# Fitting a minibinder to a NUDIX hydrolase

The site on this NUDIX family hydrolase from Gammaproteobacteria mixes greasy side chains with arginines and exposed backbone. A binder must cover the nonpolar surface while replacing the hydrogen bonds that polar groups lose when water leaves. All structures and binding effects here are computed, not measured.

Target: MIDILKQRLQDYRLRELPVHLPEAAVLMPLTDEPEPELILTVRSAAMPTHAGEVAFPGGKRDPGDRNLLATALRESREEVGLLPQEVKVLGQLSPLPSRYGMKVTPFVGLVLPDVELIAEPGEIASIFRVPLAFFLDARPELSPPFDVFGKRLRMPSYYYEDKRIWGLTAFMILDLLNHAFDAGIHYELDDPE

Starting binder, a three-helix minibinder: MSEEERIRRIREMINEKYPFASPEMREWLIRQAEEYIRNGGNADPDEILDGVAIVYYLEFGRR

Folding the sequences together gives this model.
């Protein structure tokens, strides 16, 4: 699976988003093993935003960040104790607008399966892992359709154990899987060409 | 909550969450959310915001 991801990310065509929004970045950590796992967080209930949500490690760009990759790595270190040198970056996915008015750029990175992670308790309630194959094999619950501007969109929700993986987080996962594995997971009934 | 109350709430939320977006972008998002609600959509406000943001990406993202 990892070799396919590496190859397919070389062919990933970024969809640019020409908007003036504050920038953020996330890291999508995958364990480097035959059956990779995505590392995800549950945000602390005390957070002003994202309270109790499932999300990738990440946050807003700071003035000191050289680029958005630096943002993703800095926030990953702070939130889950993942050191920049423990991450082999494979590439990025298309920037997306969040429901919090941010332009969020995801970066895909490899980590060792035995990497030590330490949740920062003020921001992160827990860290958990989901086999990538779960998203390939599961059928997401789909929202009622958004028939908006000539597009029909059904938003996916995955339930892994007691955790709901939805919204932008689910969309980033589906974007990766549809590109890398031709997963054919439909979130839009009017197929984009 | 009535359709009018849902529309008022979503407009307030988009204005609050997108203070740095262009007026054109905010108004576009508002119109899509209102159209969704008027067409009988029953998603929660956060799901509506997530949905219209993704539709914006699909419509205006460049390849």
């Amino acid at each position: 699976m990892i070799d396919i991801l590496k190859q397919r990310l070389q062919d990933y065509r970024l969809r640019e988003l020409p908007v003036h929004l504050p920038e953020a970045a996330v890291l999508m950590p995958l364990t480097d093993e035959p059956e990779p796992e995505l590392i995800l967080t549950v945000r602390s209930a005390a957070m002003p935003t994202h309270a109790g949500e499932v999300a990738f490690p990440g946050g807003k760009r700071d003035p000191g960040d050289r680029n958005l990759l630096a943002t993703a790595l800095r926030e990953s270190r702070e939130e889950v104790g993942l050191l920049p040198q423990e991450v082999k970056v494979l590439g990025q996915l298309s920037p997306l607008p969040s429901r919090y008015g941010m332009k969020v750029t995801p970066f895909v990175g490899l980590v060792l399966p035995d990497v030590e992670l330490i949740a920062e308790p003020g921001e992160i309630a827990s860290i958990f892992r989901v086999p990538l194959a779960f998203f390939l094999d599961a059928r997401p619950e789909l929202s009622p359709p958004f028939d908006v501007f000539g597009k029909r969109l059904r938003m996916p929700s995955y339930y892994y154990e007691d955790k709901r993986i939805w919204g932008l987080t689910a969309f980033m996962i589906l974007d990766l899987l549809n590109h890398a594995f031709d997963a054919g997971i439909h979130y839009e009934l009017d197929d984009p060409e | 909550m009535s359709e009018e109350e849902r529309i008022r709430r979503i407009r307030e939320m988009i204005n609050e969450k997108y203070p740095f977006a262009s007026p054109e972008m905010r108004e576009w998002l508002i119109r899509q959310a209102e159209e969704y609600i008027r067409n009988g959509g029953n998603a929660d406000p956060d799901e509506i915001l997530d949905g219209v943001a993704i539709v914006y990406y699909l419509e205006f993202g460049r390849r």

Substitutions always refer to the binder. Each variant is compared with its parent, the best design so far.

## 1. Tyr36His + Leu58Ile

Tyr36, in helix 2, touches target Phe146. Leu58, in helix 3, meets target Leu153 and bonds through its backbone to target Arg15. Predicted affinity drops sharply. No reliable bound structure emerges, so neither substitution can be singled out.

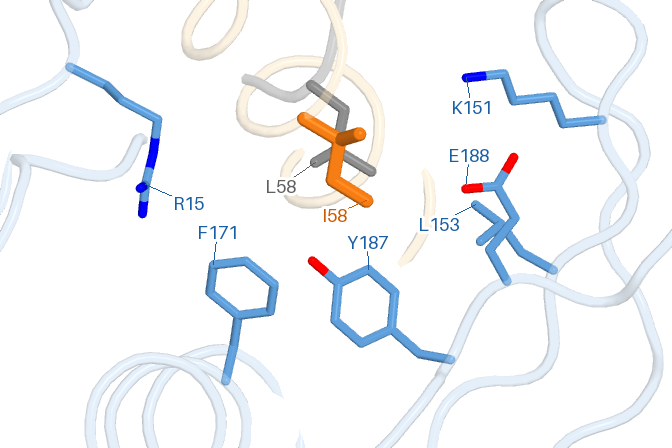
Leu58Ile near target Arg15, Leu153 and Phe171, with the old side chain gray, the new one orange and target residues blue. The close-ups each come from a single predicted structure, whose polar contacts are dashed; the description keeps to bonds found in a majority of the models.

## 2. Tyr36Ser + Tyr57Thr

Tyr36 contacts target Phe146, while Tyr57, in helix 3, spans target Arg15, Ser94, Leu96, Pro97 and Phe171. With both replaced, modelled engagement is far worse and the binder's placement is uncertain. Two small side chains probably cannot cover what the rings did.

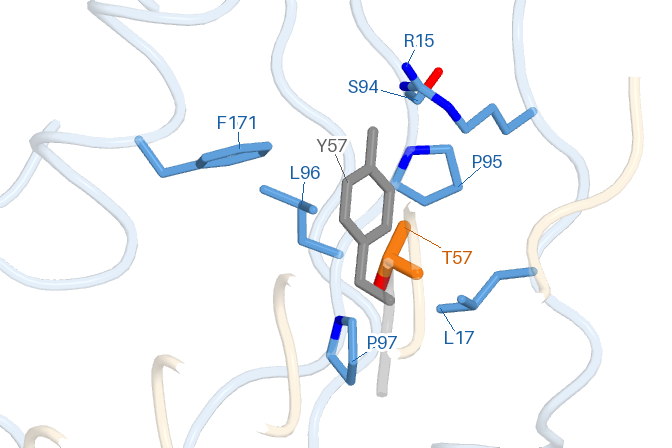
Tyr57Thr near target Arg15, Leu96, Pro97 and Phe171.

## 3. Tyr18Ala + Arg62Leu

Tyr18, in helix 1, touches target Leu21 and Gly101 and hydrogen-bonds to the target's Ser98 backbone. Arg62, in the tail, pairs backbones with target Glu16. Predicted affinity is severely compromised, with no dependable binding geometry. Leucine could still pair backbones, making the missing tyrosine the likelier cause.

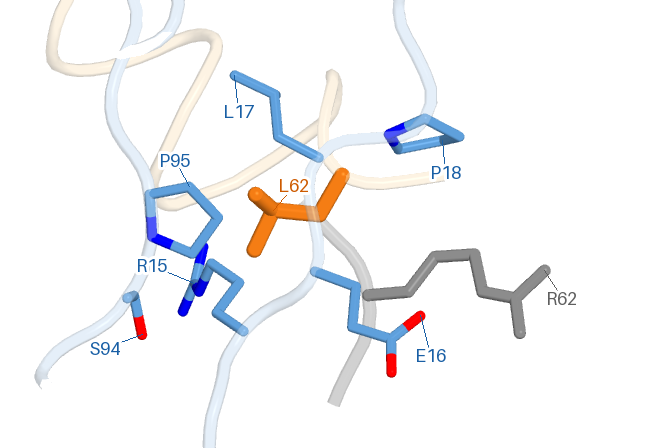
Arg62Leu, overlaid on the parent's pose, near target Arg15 and Glu16.

## 4. Tyr57Ala + Glu59Val

Tyr57 covers the target patch around Pro97 and Phe171, and nearby Glu59 touches target Phe149. This variant is predicted to underperform the parent badly, and it cannot be placed reliably. Losing the Tyr57 ring is again a plausible cause, though it is never tested alone.

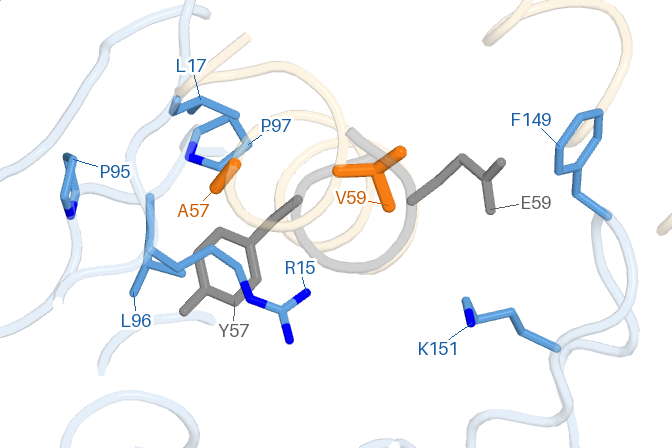
Tyr57Ala + Glu59Val, overlaid on the parent's pose, near target Leu96, Pro97 and Phe149.

## 5. Gln32Asn + Gly61Glu

Gln32, in helix 2, reaches target Val148, and Gly61, in the tail, only grazes target Arg15 and Glu16. Computed affinity is greatly lowered. Glu61 forms a salt bridge with Arg15, but the shorter Asn32 loses contact, and binder Tyr56 and Tyr57 release target Leu17 and Ser94. The new ion pair apparently cannot repay these losses.

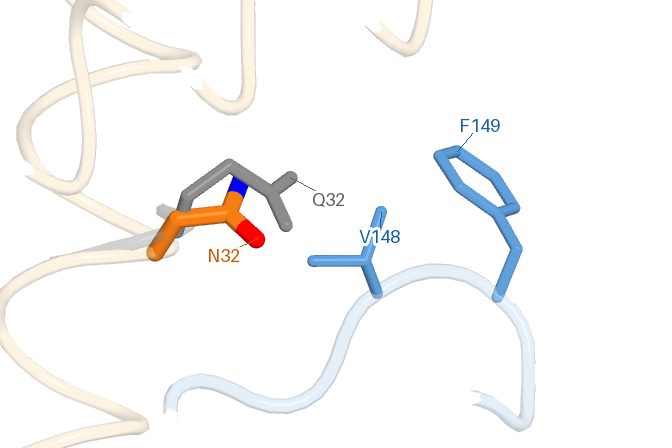
Gln32Asn near target Val148 and Phe149.

## 6. Asn42Phe + Asp50Ile

Loop residue Asn42 skims target Pro144. Asp50, in helix 3, lies against target Arg99 and Gly167 and hydrogen-bonds to the target's Leu168 backbone. The target is predicted to be engaged far less well, and no trustworthy complex results. Isoleucine's side chain cannot accept a hydrogen bond, which may strand that backbone group.

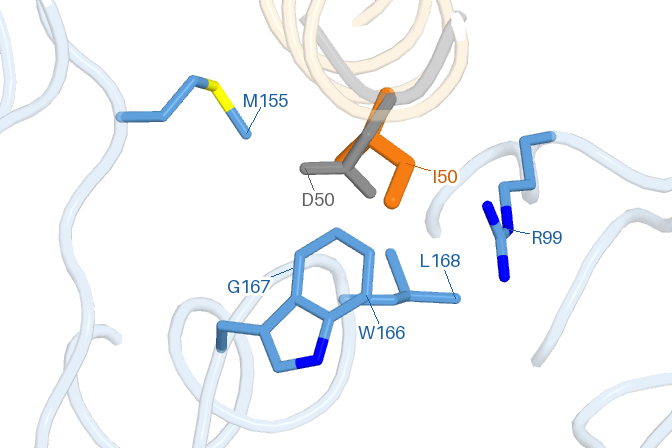
Asp50Ile near target Arg99, Gly167 and Leu168.

## 7. Trp28Met + Leu58Tyr

Trp28, in helix 2, rests on target Phe149, and Leu58 adjoins target Leu153. Expected affinity is heavily compromised, and the binding mode is unresolved. Either a lost ring at 28 or crowding at 58 could be responsible.

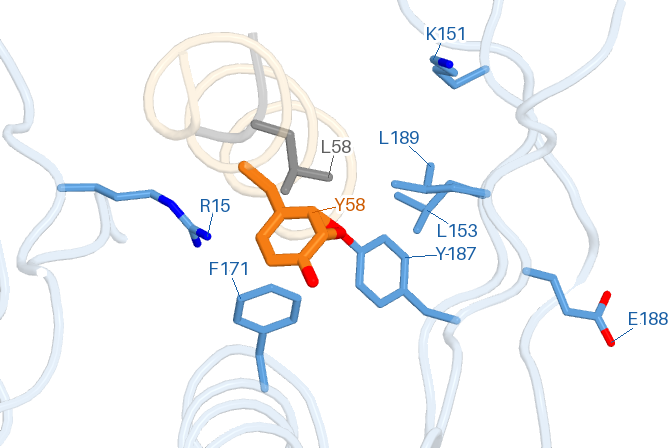
Leu58Tyr near target Arg15, Leu153 and Phe171.

## 8. Leu49Trp + Phe60Leu

Both sit in helix 3, where Leu49 contacts target Arg99 and Phe60 brushes target Glu16 and Pro18. The variant falls far short of the parent in predicted binding. With no credible bound structure, contacts cannot explain why.

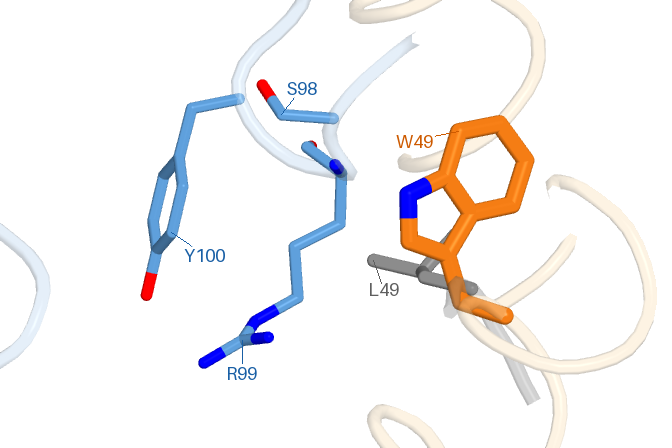
Leu49Trp near target Ser98, Arg99 and Tyr100.

## 9. Lys17Asn + Ala43Glu + Asp50Glu

Lys17, in helix 1, touches target Tyr100, loop residue Ala43 has no lasting contact, and Asp50 bonds to the target's Leu168 backbone. Predicted affinity is raised, and this variant becomes the parent.

Glu50 keeps that bond, reaches target Trp166, and adds a salt bridge and a hydrogen bond to target Arg99. Asn17 also bonds to the Arg99 backbone, and Glu43 meets target Pro144. Glutamate's extra methylene plausibly lets one carboxylate serve both Arg99 and Leu168, although the substitutions share the credit.

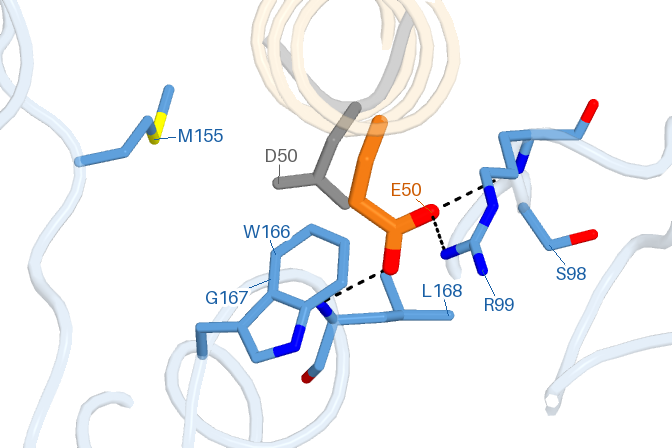
Asp50Glu near target Arg99, Trp166 and Leu168.

## 10. Tyr18Phe + Tyr36Thr

Tyr18 bonds to the target's Ser98 backbone, and Tyr36 now lies along target Pro144, Pro145 and Phe146. With these substitutions, modelled engagement is much worse. Phe18 makes no stable contact, Thr36 retains only Phe146, and the binder shifts. The missing hydroxyl at 18 and the smaller side chain at 36 may both contribute.

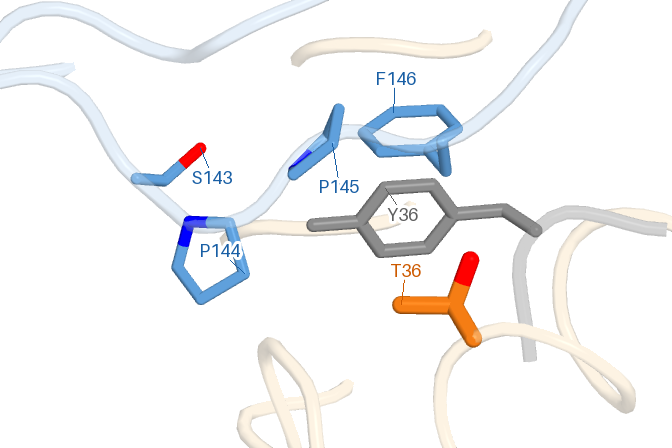
Tyr36Thr near target Pro144, Pro145 and Phe146.

## 11. Tyr36His + Gly51His

Tyr36 covers target Pro144 through Phe146, while Gly51, in helix 3, hardly reaches target Phe146 and Met155. Predicted affinity is improved, and both histidines carry forward.

His36 keeps Pro144 and Phe146 and hydrogen-bonds to the Pro145 backbone. His51 contacts Phe146, Met155 and target Trp166, probably filling space that glycine left empty. Tyr36His also appears in variant 1, so that loss likely reflects Leu58Ile or the different parent.

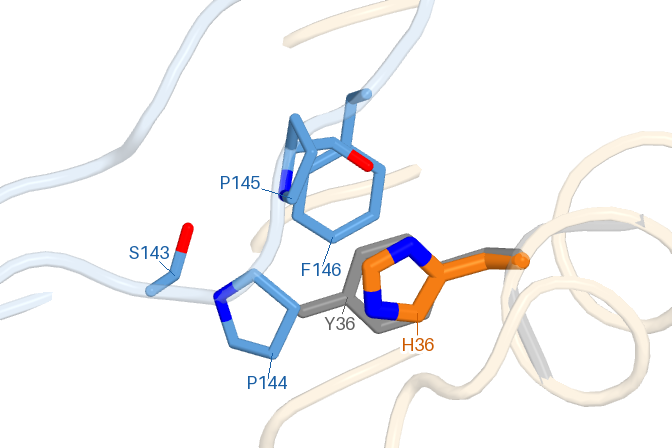
Tyr36His near target Pro144, Pro145 and Phe146.

## 12. Tyr18Gln + Ile54Gln + Gly61Glu

Tyr18 bonds to target Ser98, and Gly61 now bonds through its backbone to target Arg15. Ile54, in helix 3, nestles among target Met155, Gly167, Leu168 and Phe171. This binder is predicted to trail the parent by a wide margin.

Both glutamines find backbone hydrogen bonds, but Gln18 loses the ring's packing and Gln54 keeps only Phe171 of its former neighbors. Glu61 touches Arg15 without a salt bridge. Polar bonds seem poor compensation for lost hydrophobic burial.

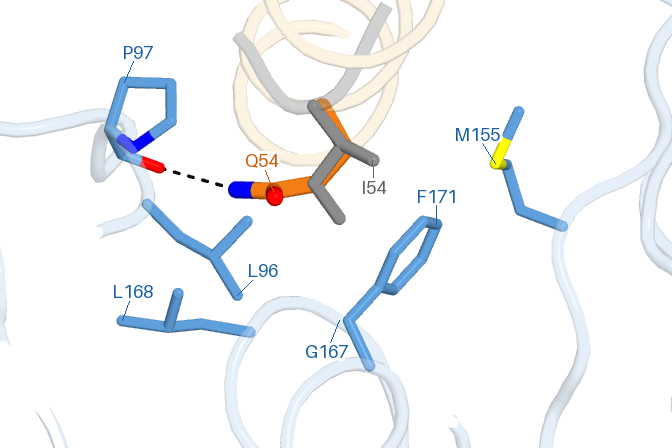
Ile54Gln near target Pro97, Met155, Leu168 and Phe171.

## 13. Pro19Lys + Gly61Ser

Loop residue Pro19 makes no sustained target contact, and Gly61 offers target Arg15 only its backbone. Computed affinity rises, making this the new parent. Ser61 keeps the backbone bond and adds a side-chain hydrogen bond to Arg15, a likely source of the gain. Lys19 stays off the target, though it could act through loop shape.

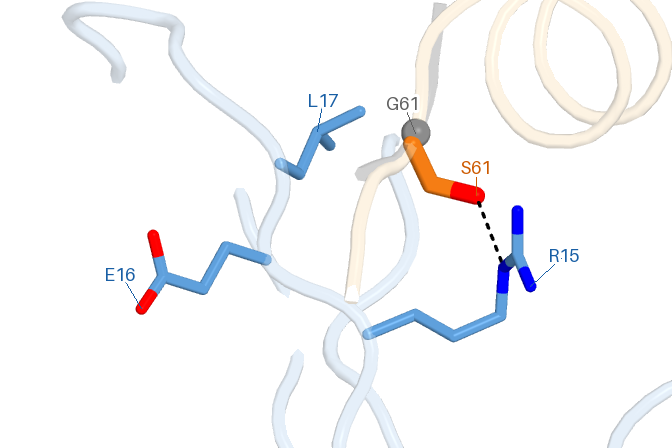
Gly61Ser near target Arg15, Glu16 and Leu17.

## 14. Glu47Asp + Phe60Ile

Glu47, in helix 3, forms a salt bridge with target Arg164 and touches target Trp166, while Phe60 skirts target Glu16 and Pro18. Predicted engagement is worse than the parent's. Asp47 preserves both interactions. Ile60 meets target Leu17, but binder Tyr56 loses it and Ser61 loses its bonds to target Arg15, suggesting that the trouble lies at this end of the helix.

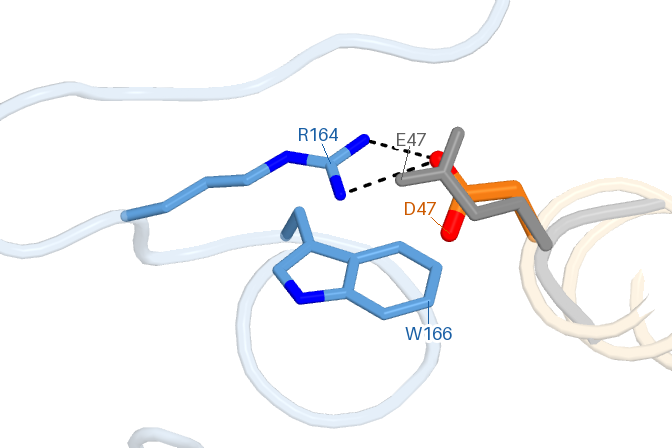
Glu47Asp near target Arg164 and Trp166.

## 15. Phe20Val + Glu47Tyr + Leu58Thr

Loop residue Phe20 touches target Pro22, Glu47 pairs with target Arg164, and Leu58 now rests against target Phe171. Expected affinity is compromised. Val20 retains Pro22. Tyr47 contacts target Ser143 and Trp166 but forfeits the salt bridge, and Thr58 loses Phe171. Either loss could explain the decline.

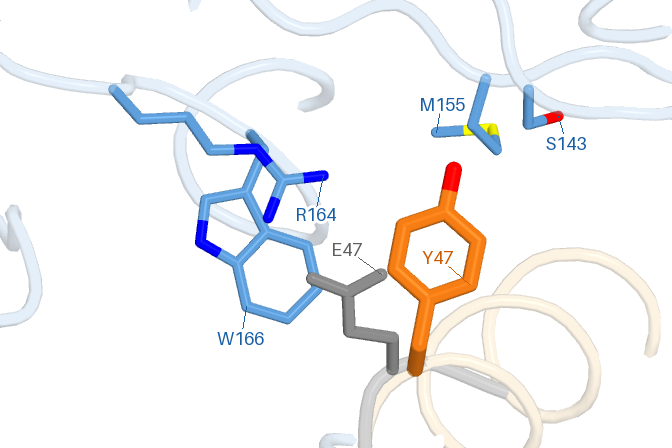
Glu47Tyr near target Ser143, Arg164 and Trp166.

## What this target wants

Variant 13 is the best design, with a confidently modelled interface and predicted binding far better than the start's. It carries Lys17Asn + Pro19Lys + Tyr36His + Ala43Glu + Asp50Glu + Gly51His + Gly61Ser.

Final binder: MSEEERIRRIREMINENYKFASPEMREWLIRQAEEHIRNGGNEDPDEILEHVAIVYYLEFSRR

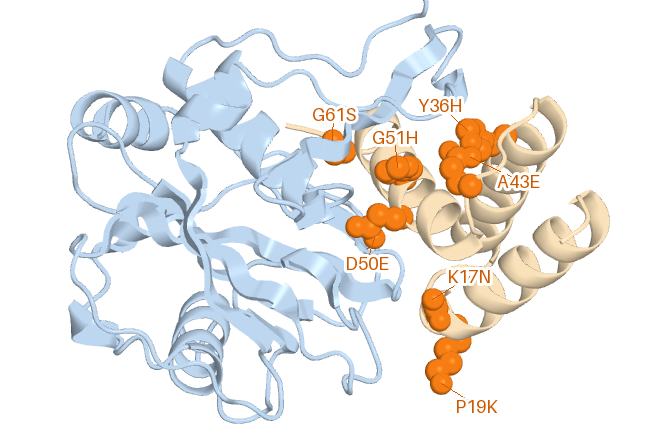
The final complex, with the target pale blue, the binder pale orange and side chains that differ from the start as orange spheres.

Every substitution was tested in combination, so individual preferences are inferred. The predictions favor a hydrophobic face on helix 3, with binder Ile54, Tyr57 and Leu58 gathered around target Phe171. They also favor rings that combine packing with a hydrogen bond to target backbone: Tyr18 at Ser98 and His36 at Pro145. Binder His51 appears to fill a gap beside target Phe146, Met155 and Trp166.

Among polar contacts, the predictions favor glutamate at 50 for target Arg99 and Leu168, a carboxylate at 47 for target Arg164, asparagine at 17 for the Arg99 backbone, and serine at 61 for target Arg15. They argue against replacing Tyr18, Tyr57 or Leu58, putting serine or threonine at 36, making 54 polar or 50 hydrophobic, and placing glutamate at 61.